Interviewer: The target is a GSKIP domain-containing protein from Coemansia: MAGFTNGKDVEHEFALELQEHQYGIRSFTTPKVLRGQQHALQVESQLTLLDDVVVQVELDKRGYTMTSTSAAHLATYLNQPFEALTSLLLAISPEFQQAMHKNLQSKLAALARSQGEPSASDPSN

The starting minibinder is: MKKEKKERLIKIVKKLFRQQIEEEEEKIERRAIRRGRKNYKRVIIEYVEFLIKIFYILLDYVYKVA

In silico complex, binder last:
Amino acid sequence: MAGFTNGKDVEHEFALELQEHQYGIRSFTTPKVLRGQQHALQVESQLTLLDDVVVQVELDKRGYTMTSTSAAHLATYLNQPFEALTSLLLAISPEFQQAMHKNLQSKLAALARSQGEPSASDPSN
Amino acid sequence: MKKEKKERLIKIVKKLFRQQIEEEEEKIERRAIRRGRKNYKRVIIEYVEFLIKIFYILLDYVYKVA
């Protein structure tokens, strides 16, 4: 059970990261623990990027690593670990960069609305 | 009036930037603890560098509205 608890921690981390970045990912598979040697915990997920490029991403102690891609021009990033999913996505997906910008624009609009809601009755004296 | 609106919007953009950094720092720290890593400053710096590029785009958009 302790080994599965550790594997579930890595699985949960990957799932949380995917959920937080879903505005910039077309789809992803549920992260699944790959069981290899006892000491290697690896969780994998297949992502479809916004440009329909399909990549296989693994999470382990070294970080996030793209292990396969449907786009030949991304081969230079194969098997290079990134410490954060954001860093990997920024490196391989211009469409994710655009989606992040749109997401921040939406947050900016929401923040501006909350700041611009003064009371209609100003003069309480 | 146009100048005051720009300054207010720039202030809001800076607030959003700070909020995004603070949220990501908390997540990076939690993930580092979970993975047993203590060297996570580089991850934060990398995130901030990319976020700055995005906020330059947002700031440029704000200036062009004028």
């Amino acid at each position: 059970m302790a080994g599965f608890t550790n594997g579930k921690d890595v699985e949960h981390e990957f799932a949380l990261e995917l959920q937080e970045h879903q505005y910039g990912i077309r789809s992803f598979t549920t992260p699944k623990v790959l069981r290899g040697q006892q000491h290697a915990l690896q969780v994998e997920s297949q992502l479809t990027l916004l440009d329909d490029v399909v990549v296989q991403v693994e999470l382990d102690k070294r970080g996030y690593t793209m292990t396969s891609t449907s786009a030949a021009h991304l081969a230079t990033y194969l098997n290079q670990p990134f410490e954060a999913l954001t860093s990997l996505l920024l490196a391989i997906s211009p469409e994710f960069q655009q989606a992040m910008h749109k997401n921040l624009q939406s947050k900016l609009a929401a923040l501006a609305r909350s700041q611009g809601e003064p009371s209609a009755s100003d003069p309480s004296n | 009036m146009k100048k005051e609106k720009k300054e207010r919007l720039i202030k809001i953009v800076k607030k959003l930037f700070r909020q995004q950094i603070e949220e990501e720092e908390e997540k990076i720290e939690r993930r580092a603890i979970r993975r047993g890593r203590k060297n996570y400053k580089r991850v934060i710096i990398e995130y901030v560098e990319f976020l700055i590029k995005i906020f330059y785009i947002l700031l440029d958009y704000v200036y062009k509205v004028a």

Designer: Every structure and outcome here comes from prediction rather than measurement.

Interviewer: Does serine in place of the binder's Asn39 improve or worsen binding?

Designer: Neither; the prediction looks neutral. Asn39 sits in a loop with no steady hold on the target, and the variant's pose is uncertain. The starting design remains the parent, the best so far, on which mutations are made.

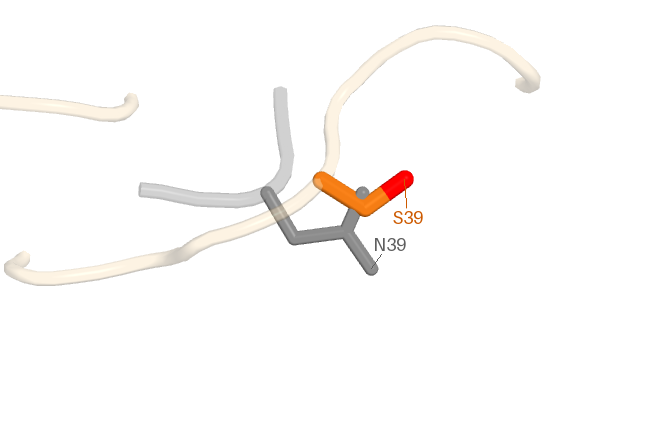
Serine (orange) in place of Asn39 (gray), with no target residue (blue in other close-ups) near enough to draw. In every panel, a dashed line is a polar contact in that particular model; the text goes by what most predictions agree on, which may be fewer bonds.

Interviewer: Is the variant with phenylalanine in place of Arg8, isoleucine in place of Val13 and glutamine in place of Lys15 a weaker or stronger partner?

Designer: Stronger, by prediction, and it becomes the parent. In the first helix, Arg8 only grazes target Gln115 and Gly116, whereas phenylalanine lies against Ala112, Gln115 and Glu117. Positions 13 and 15 still meet target Leu108 and Leu111, respectively, while binder Phe55 loses target Leu104. The ring may help, but no mutation is isolated here.

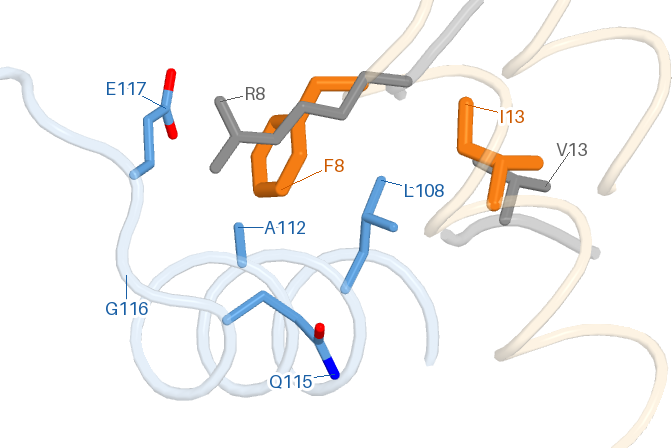
Phenylalanine in place of Arg8 and isoleucine in place of Val13, with target Leu108, Ala112, Gln115 and Glu117.

Interviewer: Is histidine in place of Phe8 predicted to improve on this parent?

Designer: No, a step backward. The variant cannot be placed reliably. A smaller, more polar ring probably covers the patch around target Ala112 less well.

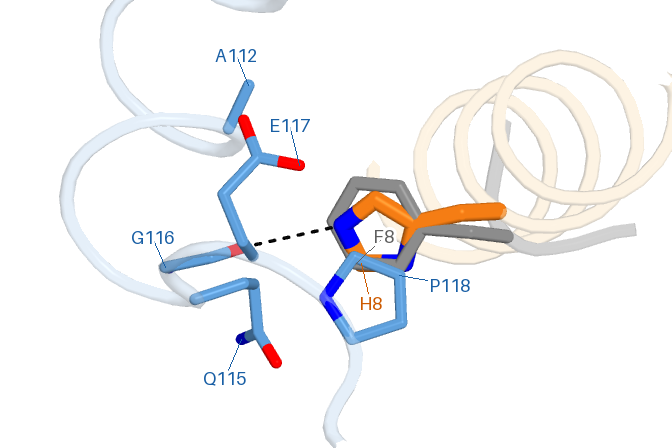
Histidine in place of Phe8, near target Ala112, Gln115 and Glu117.

Interviewer: Does leucine in place of Phe8 improve or worsen binding?

Designer: Worsens it in the prediction, with no dependable pose. Leucine is hydrophobic too, so the broad, flat shape of phenylalanine may matter.

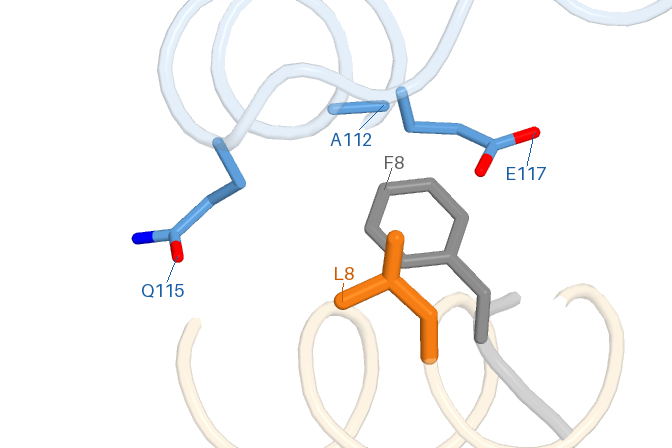
Leucine in place of Phe8, near target Ala112, Gln115 and Glu117.

Interviewer: Does serine in place of Gln20 make a weaker or stronger partner?

Designer: Weaker, as modelled. Gln20, in the first helix, rests on target Leu104 and hydrogen-bonds to Lys107. Serine is probably too short to do both, though its pose is unresolved.

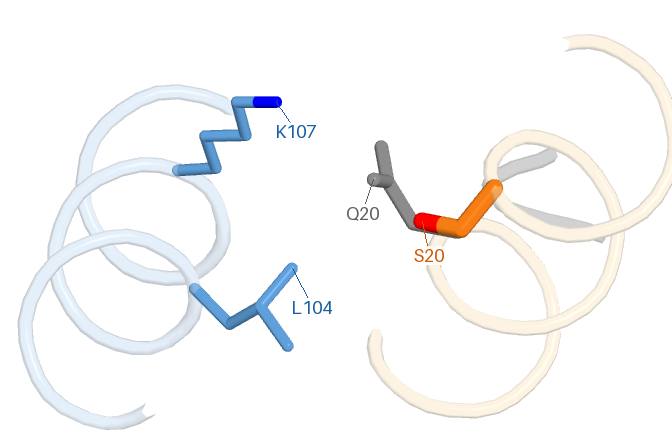
Serine in place of Gln20, with target Leu104 and Lys107.

Interviewer: Is asparagine in place of Leu16 predicted to be an improvement?

Designer: No, a large step backward. Leu16, also in the first helix, nestles against target Lys107 and Leu108. No reliable pose emerges, but burying a polar amide against those carbon-rich side chains is likely to be costly.

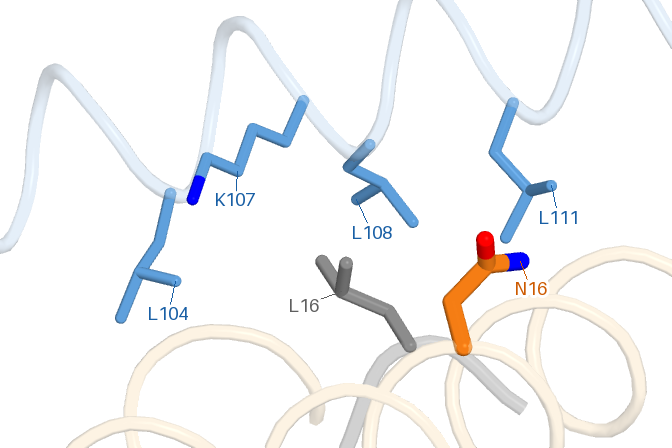
Asparagine in place of Leu16, laid onto the parent's pose, with target Leu104, Lys107, Leu108 and Leu111.

Interviewer: Can you tell me whether phenylalanine in place of Leu58 improves or worsens binding?

Designer: Improves it, the prediction says. From the second helix, leucine merely brushes target His101 and Gln105. Phenylalanine presses against both and reaches Leu104 and Leu108, apparently filling spare room. Binder Phe17 also gains contact with target Leu104. This variant is the new parent.

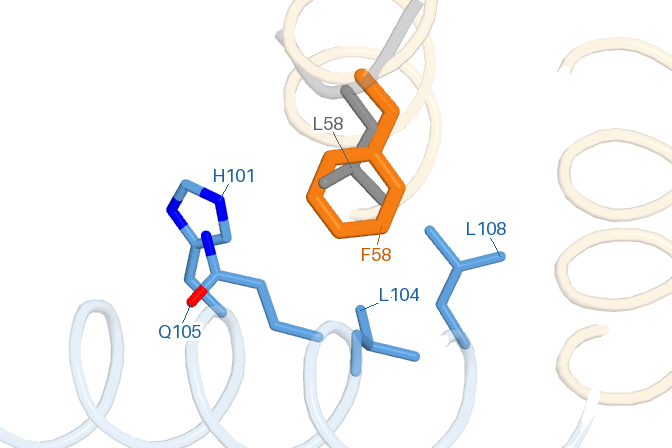
Phenylalanine in place of Leu58, with target His101, Leu104, Gln105 and Leu108.

Interviewer: Does lysine in place of Arg37 give a weaker or stronger partner?

Designer: Neither, by prediction. Either side chain forms a salt bridge from the loop to target Glu83, so one positive group seems as useful as the other. The parent keeps arginine.

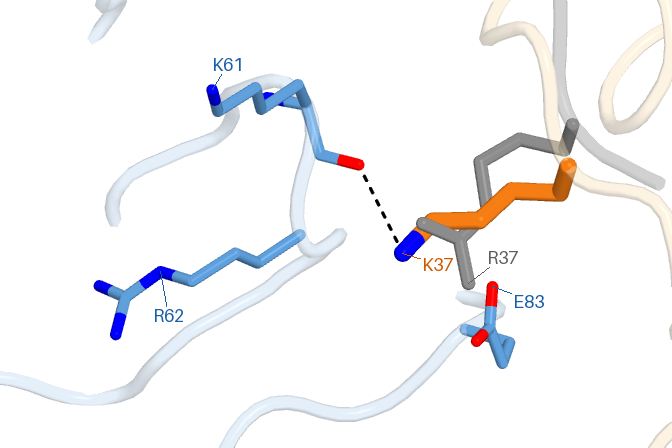
Lysine in place of Arg37, with target Lys61, Arg62 and Glu83.

Interviewer: Is glutamate in place of Gln20 expected to beat the parent?

Designer: No, roughly equal. Glutamate still rests on target Leu104, and the hydrogen bond to Lys107 becomes a salt bridge. Given the serine result, a polar tip with enough reach seems more important than charge. Gln20 stays.

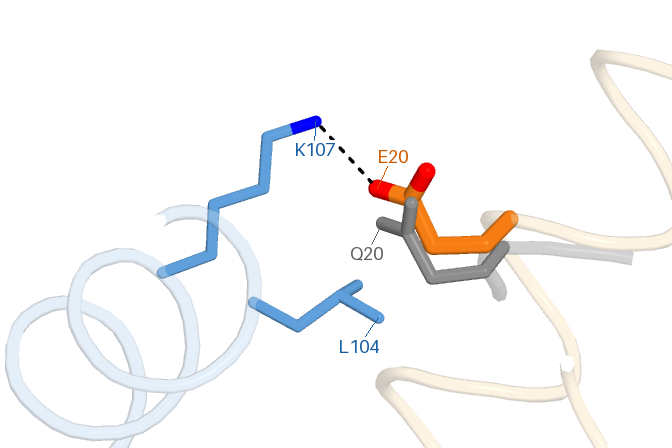
Glutamate in place of Gln20, with target Leu104 and Lys107.

Interviewer: Does valine in place of Leu16 improve or worsen binding?

Designer: Worsens it, as computed. Valine still meets target Lys107 and Leu108, and binder Glu24 even gains a hydrogen bond to target Thr86, so the contacts don't explain the drop. Valine may fit less snugly, or suit the helix less well.

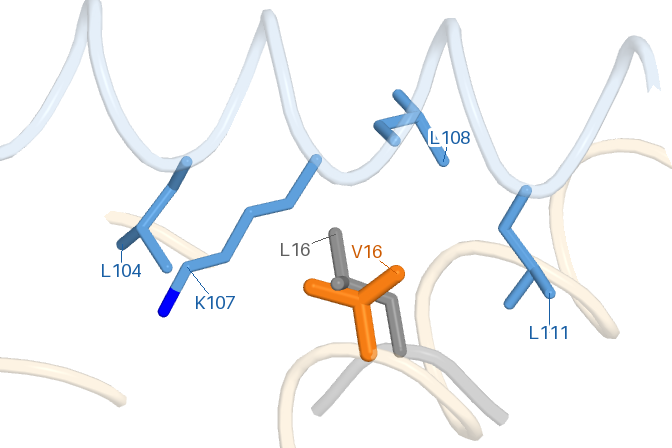
Valine in place of Leu16, with target Leu104, Lys107, Leu108 and Leu111.

Interviewer: Take lysine in place of Glu24, glutamate in place of Arg35 and methionine in place of Arg37. Weaker or stronger?

Designer: Much weaker in the prediction, with no trustworthy pose. In the parent, Glu24 skims target Thr86, Arg35 touches target Phe4 and hydrogen-bonds to the Glu83 backbone, and Arg35 and Arg37 form salt bridges with target Glu13 and Glu83, respectively. Losing both positive charges and adding a negative one beside these acids plausibly hurts, but the mutations' effects can't be separated.

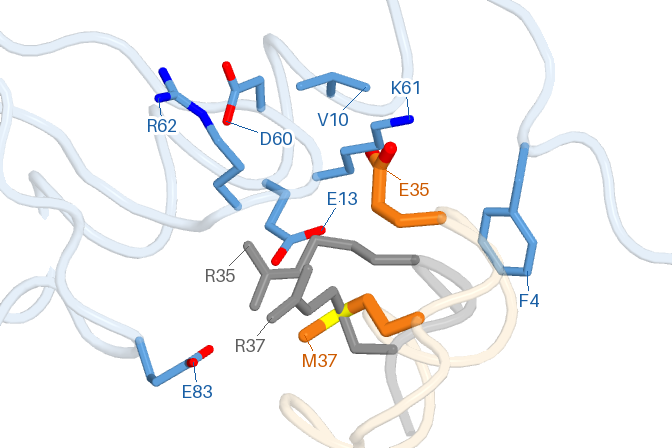
Glutamate in place of Arg35 and methionine in place of Arg37, with target Phe4, Glu13 and Glu83.

Interviewer: Is valine in place of Phe8 predicted to improve on the parent?

Designer: No, a step backward. The parent's ring covers target Ala112, Gln115 and Gly116, while valine makes no lasting contact. Like histidine and leucine, it suggests a need for a large, nonpolar ring.

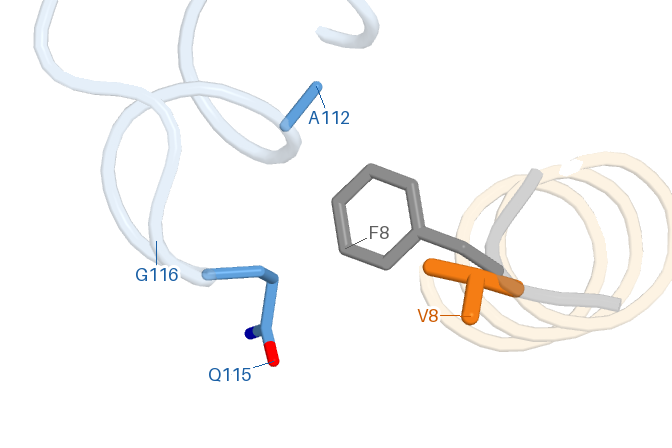
Valine in place of Phe8, with target Ala112, Gln115 and Gly116.

Interviewer: Does arginine in place of Ile13 improve or worsen binding?

Designer: It greatly worsens predicted binding. Isoleucine sits against target Leu108, as the original valine does. The variant's placement is uncertain, but a long, charged side chain probably suits this hydrophobic spot poorly.

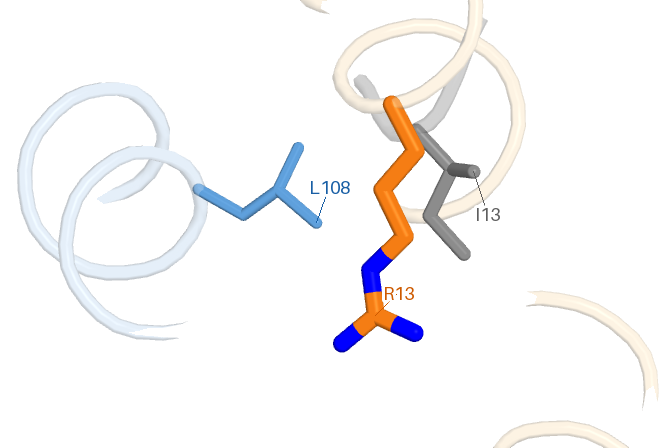
Arginine in place of Ile13, with target Leu108.

Interviewer: Is the variant with alanine in place of Val43 a weaker or stronger partner?

Designer: Much stronger, as modelled, and it becomes the parent. Valine, in the second helix, leans on target Glu83, while alanine only grazes Glu83, Ala84 and Ser87. The gains appear elsewhere: binder Glu24 hydrogen-bonds to target Thr86, Ile28 meets target Ala84, and Arg35 meets target Lys61. Removing bulk may let the first helix settle closer.

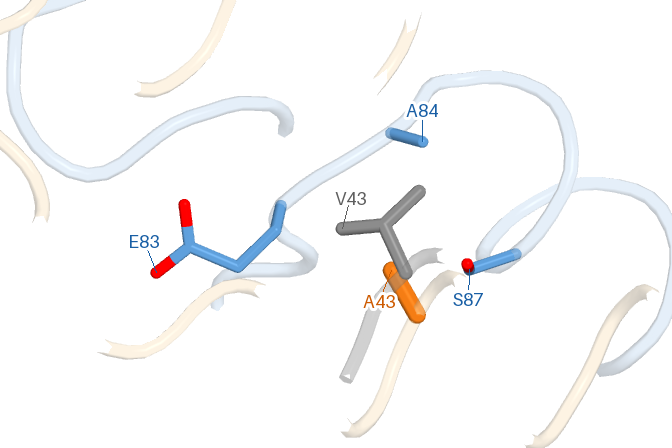
Alanine in place of Val43, with target Glu83, Ala84 and Ser87.

Interviewer: Is histidine in place of Glu24 predicted to be an improvement?

Designer: No, roughly equal, so Glu24 stays. Its hydrogen bond to target Thr86 disappears, as do binder Arg34's backbone bond to target Gly3 and Arg35's contact with target Gly63. These interactions seem dispensable.

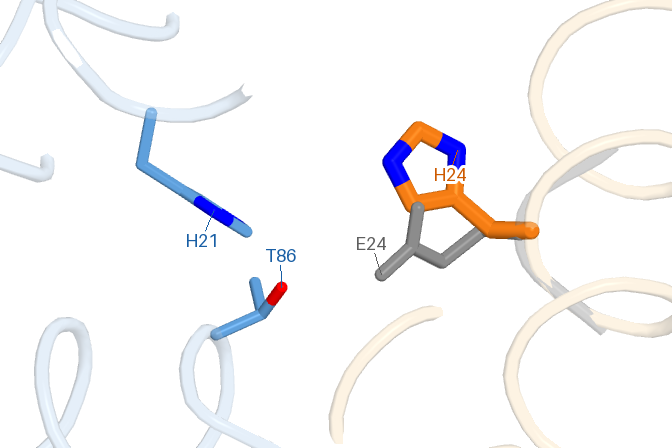
Histidine in place of Glu24, with target His21 and Thr86.

Interviewer: Do glutamate in place of Gln20, asparagine in place of Arg37 and lysine in place of Arg42 improve or worsen binding?

Designer: Neither; together they are predicted to be neutral. Glu20 forms a salt bridge with target Lys107, Asn37 holds target Glu83 by a hydrogen bond instead of a bridge, and position 42 has no steady contact either way. Gains and losses elsewhere may offset each other. The parent is unchanged.

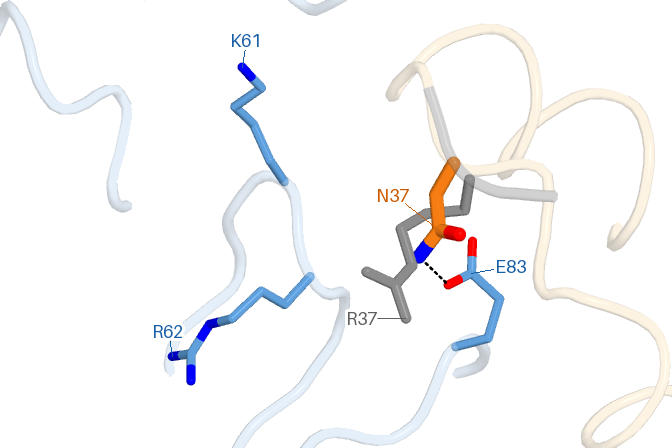
Asparagine in place of Arg37, with target Lys61, Arg62 and Glu83.

Interviewer: With lysine in place of Gln15, phenylalanine in place of Gln20 and asparagine in place of Ala32, is the binder weaker or stronger?

Designer: Much weaker, by prediction. Phe20 loses target Leu104 and Lys107, Lys15 only skims target Leu111 and Gln115, and position 32 still barely reaches target Glu83. The binder shifts, gaining some contacts but pulling Phe17 off target Leu104 and Ile28 off target Ala84. Losing the polar tip at position 20 is a plausible cause, though it isn't isolated.

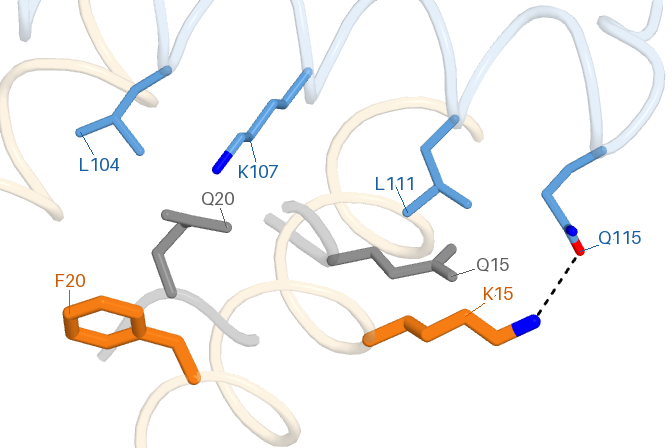
Lysine in place of Gln15 and phenylalanine in place of Gln20, with target Leu104, Lys107, Leu111 and Gln115.

Interviewer: Which design is best overall?

Designer: The one carrying Phe8, Ile13, Gln15, Ala43 and Phe58. It is predicted to be far better than the start, with a confidently modelled interface: MKKEKKEFLIKIIKQLFRQQIEEEEEKIERRAIRRGRKNYKRAIIEYVEFLIKIFYIFLDYVYKVA

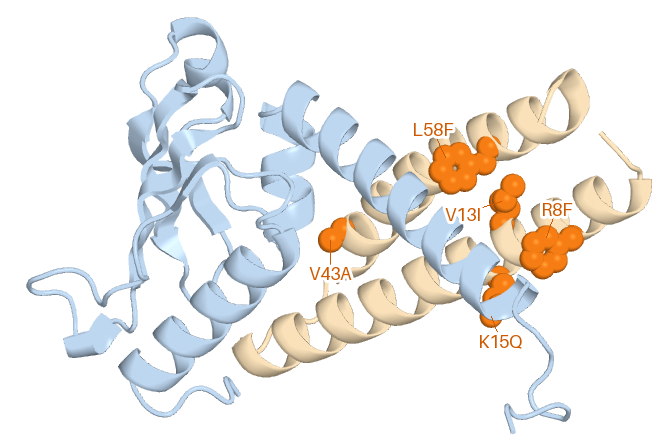
The final complex, with the target pale blue, the binder pale orange and side chains that differ from the start as orange spheres.

Interviewer: What does this target want from a binder?

Designer: The predictions favor hydrophobic cover along the target helix from His101 to Gln115. On the binder, that means phenylalanine at 8 and 58, leucine at 16, and nonpolar side chains such as isoleucine at 12 and 13. Glutamine or glutamate at 20 reaches target Lys107, while binder Tyr47 and Phe50 extend the packing around target Met100.

The target's acidic Glu13, Glu17, Glu20 and Glu83 pair with the binder's positive cluster of Lys27, Arg31, Arg34, Arg35 and Arg37, though position 37 tolerates some change. Nearby, small alanine is strongly favored over valine at 43.

The predictions argue against smaller side chains at 8, arginine at 13, a shorter or polar residue at 16, and serine at 20. Less certainly, since the evidence comes from combined mutations, they disfavor phenylalanine at 20 and stripping positive charge from 35 and 37 together.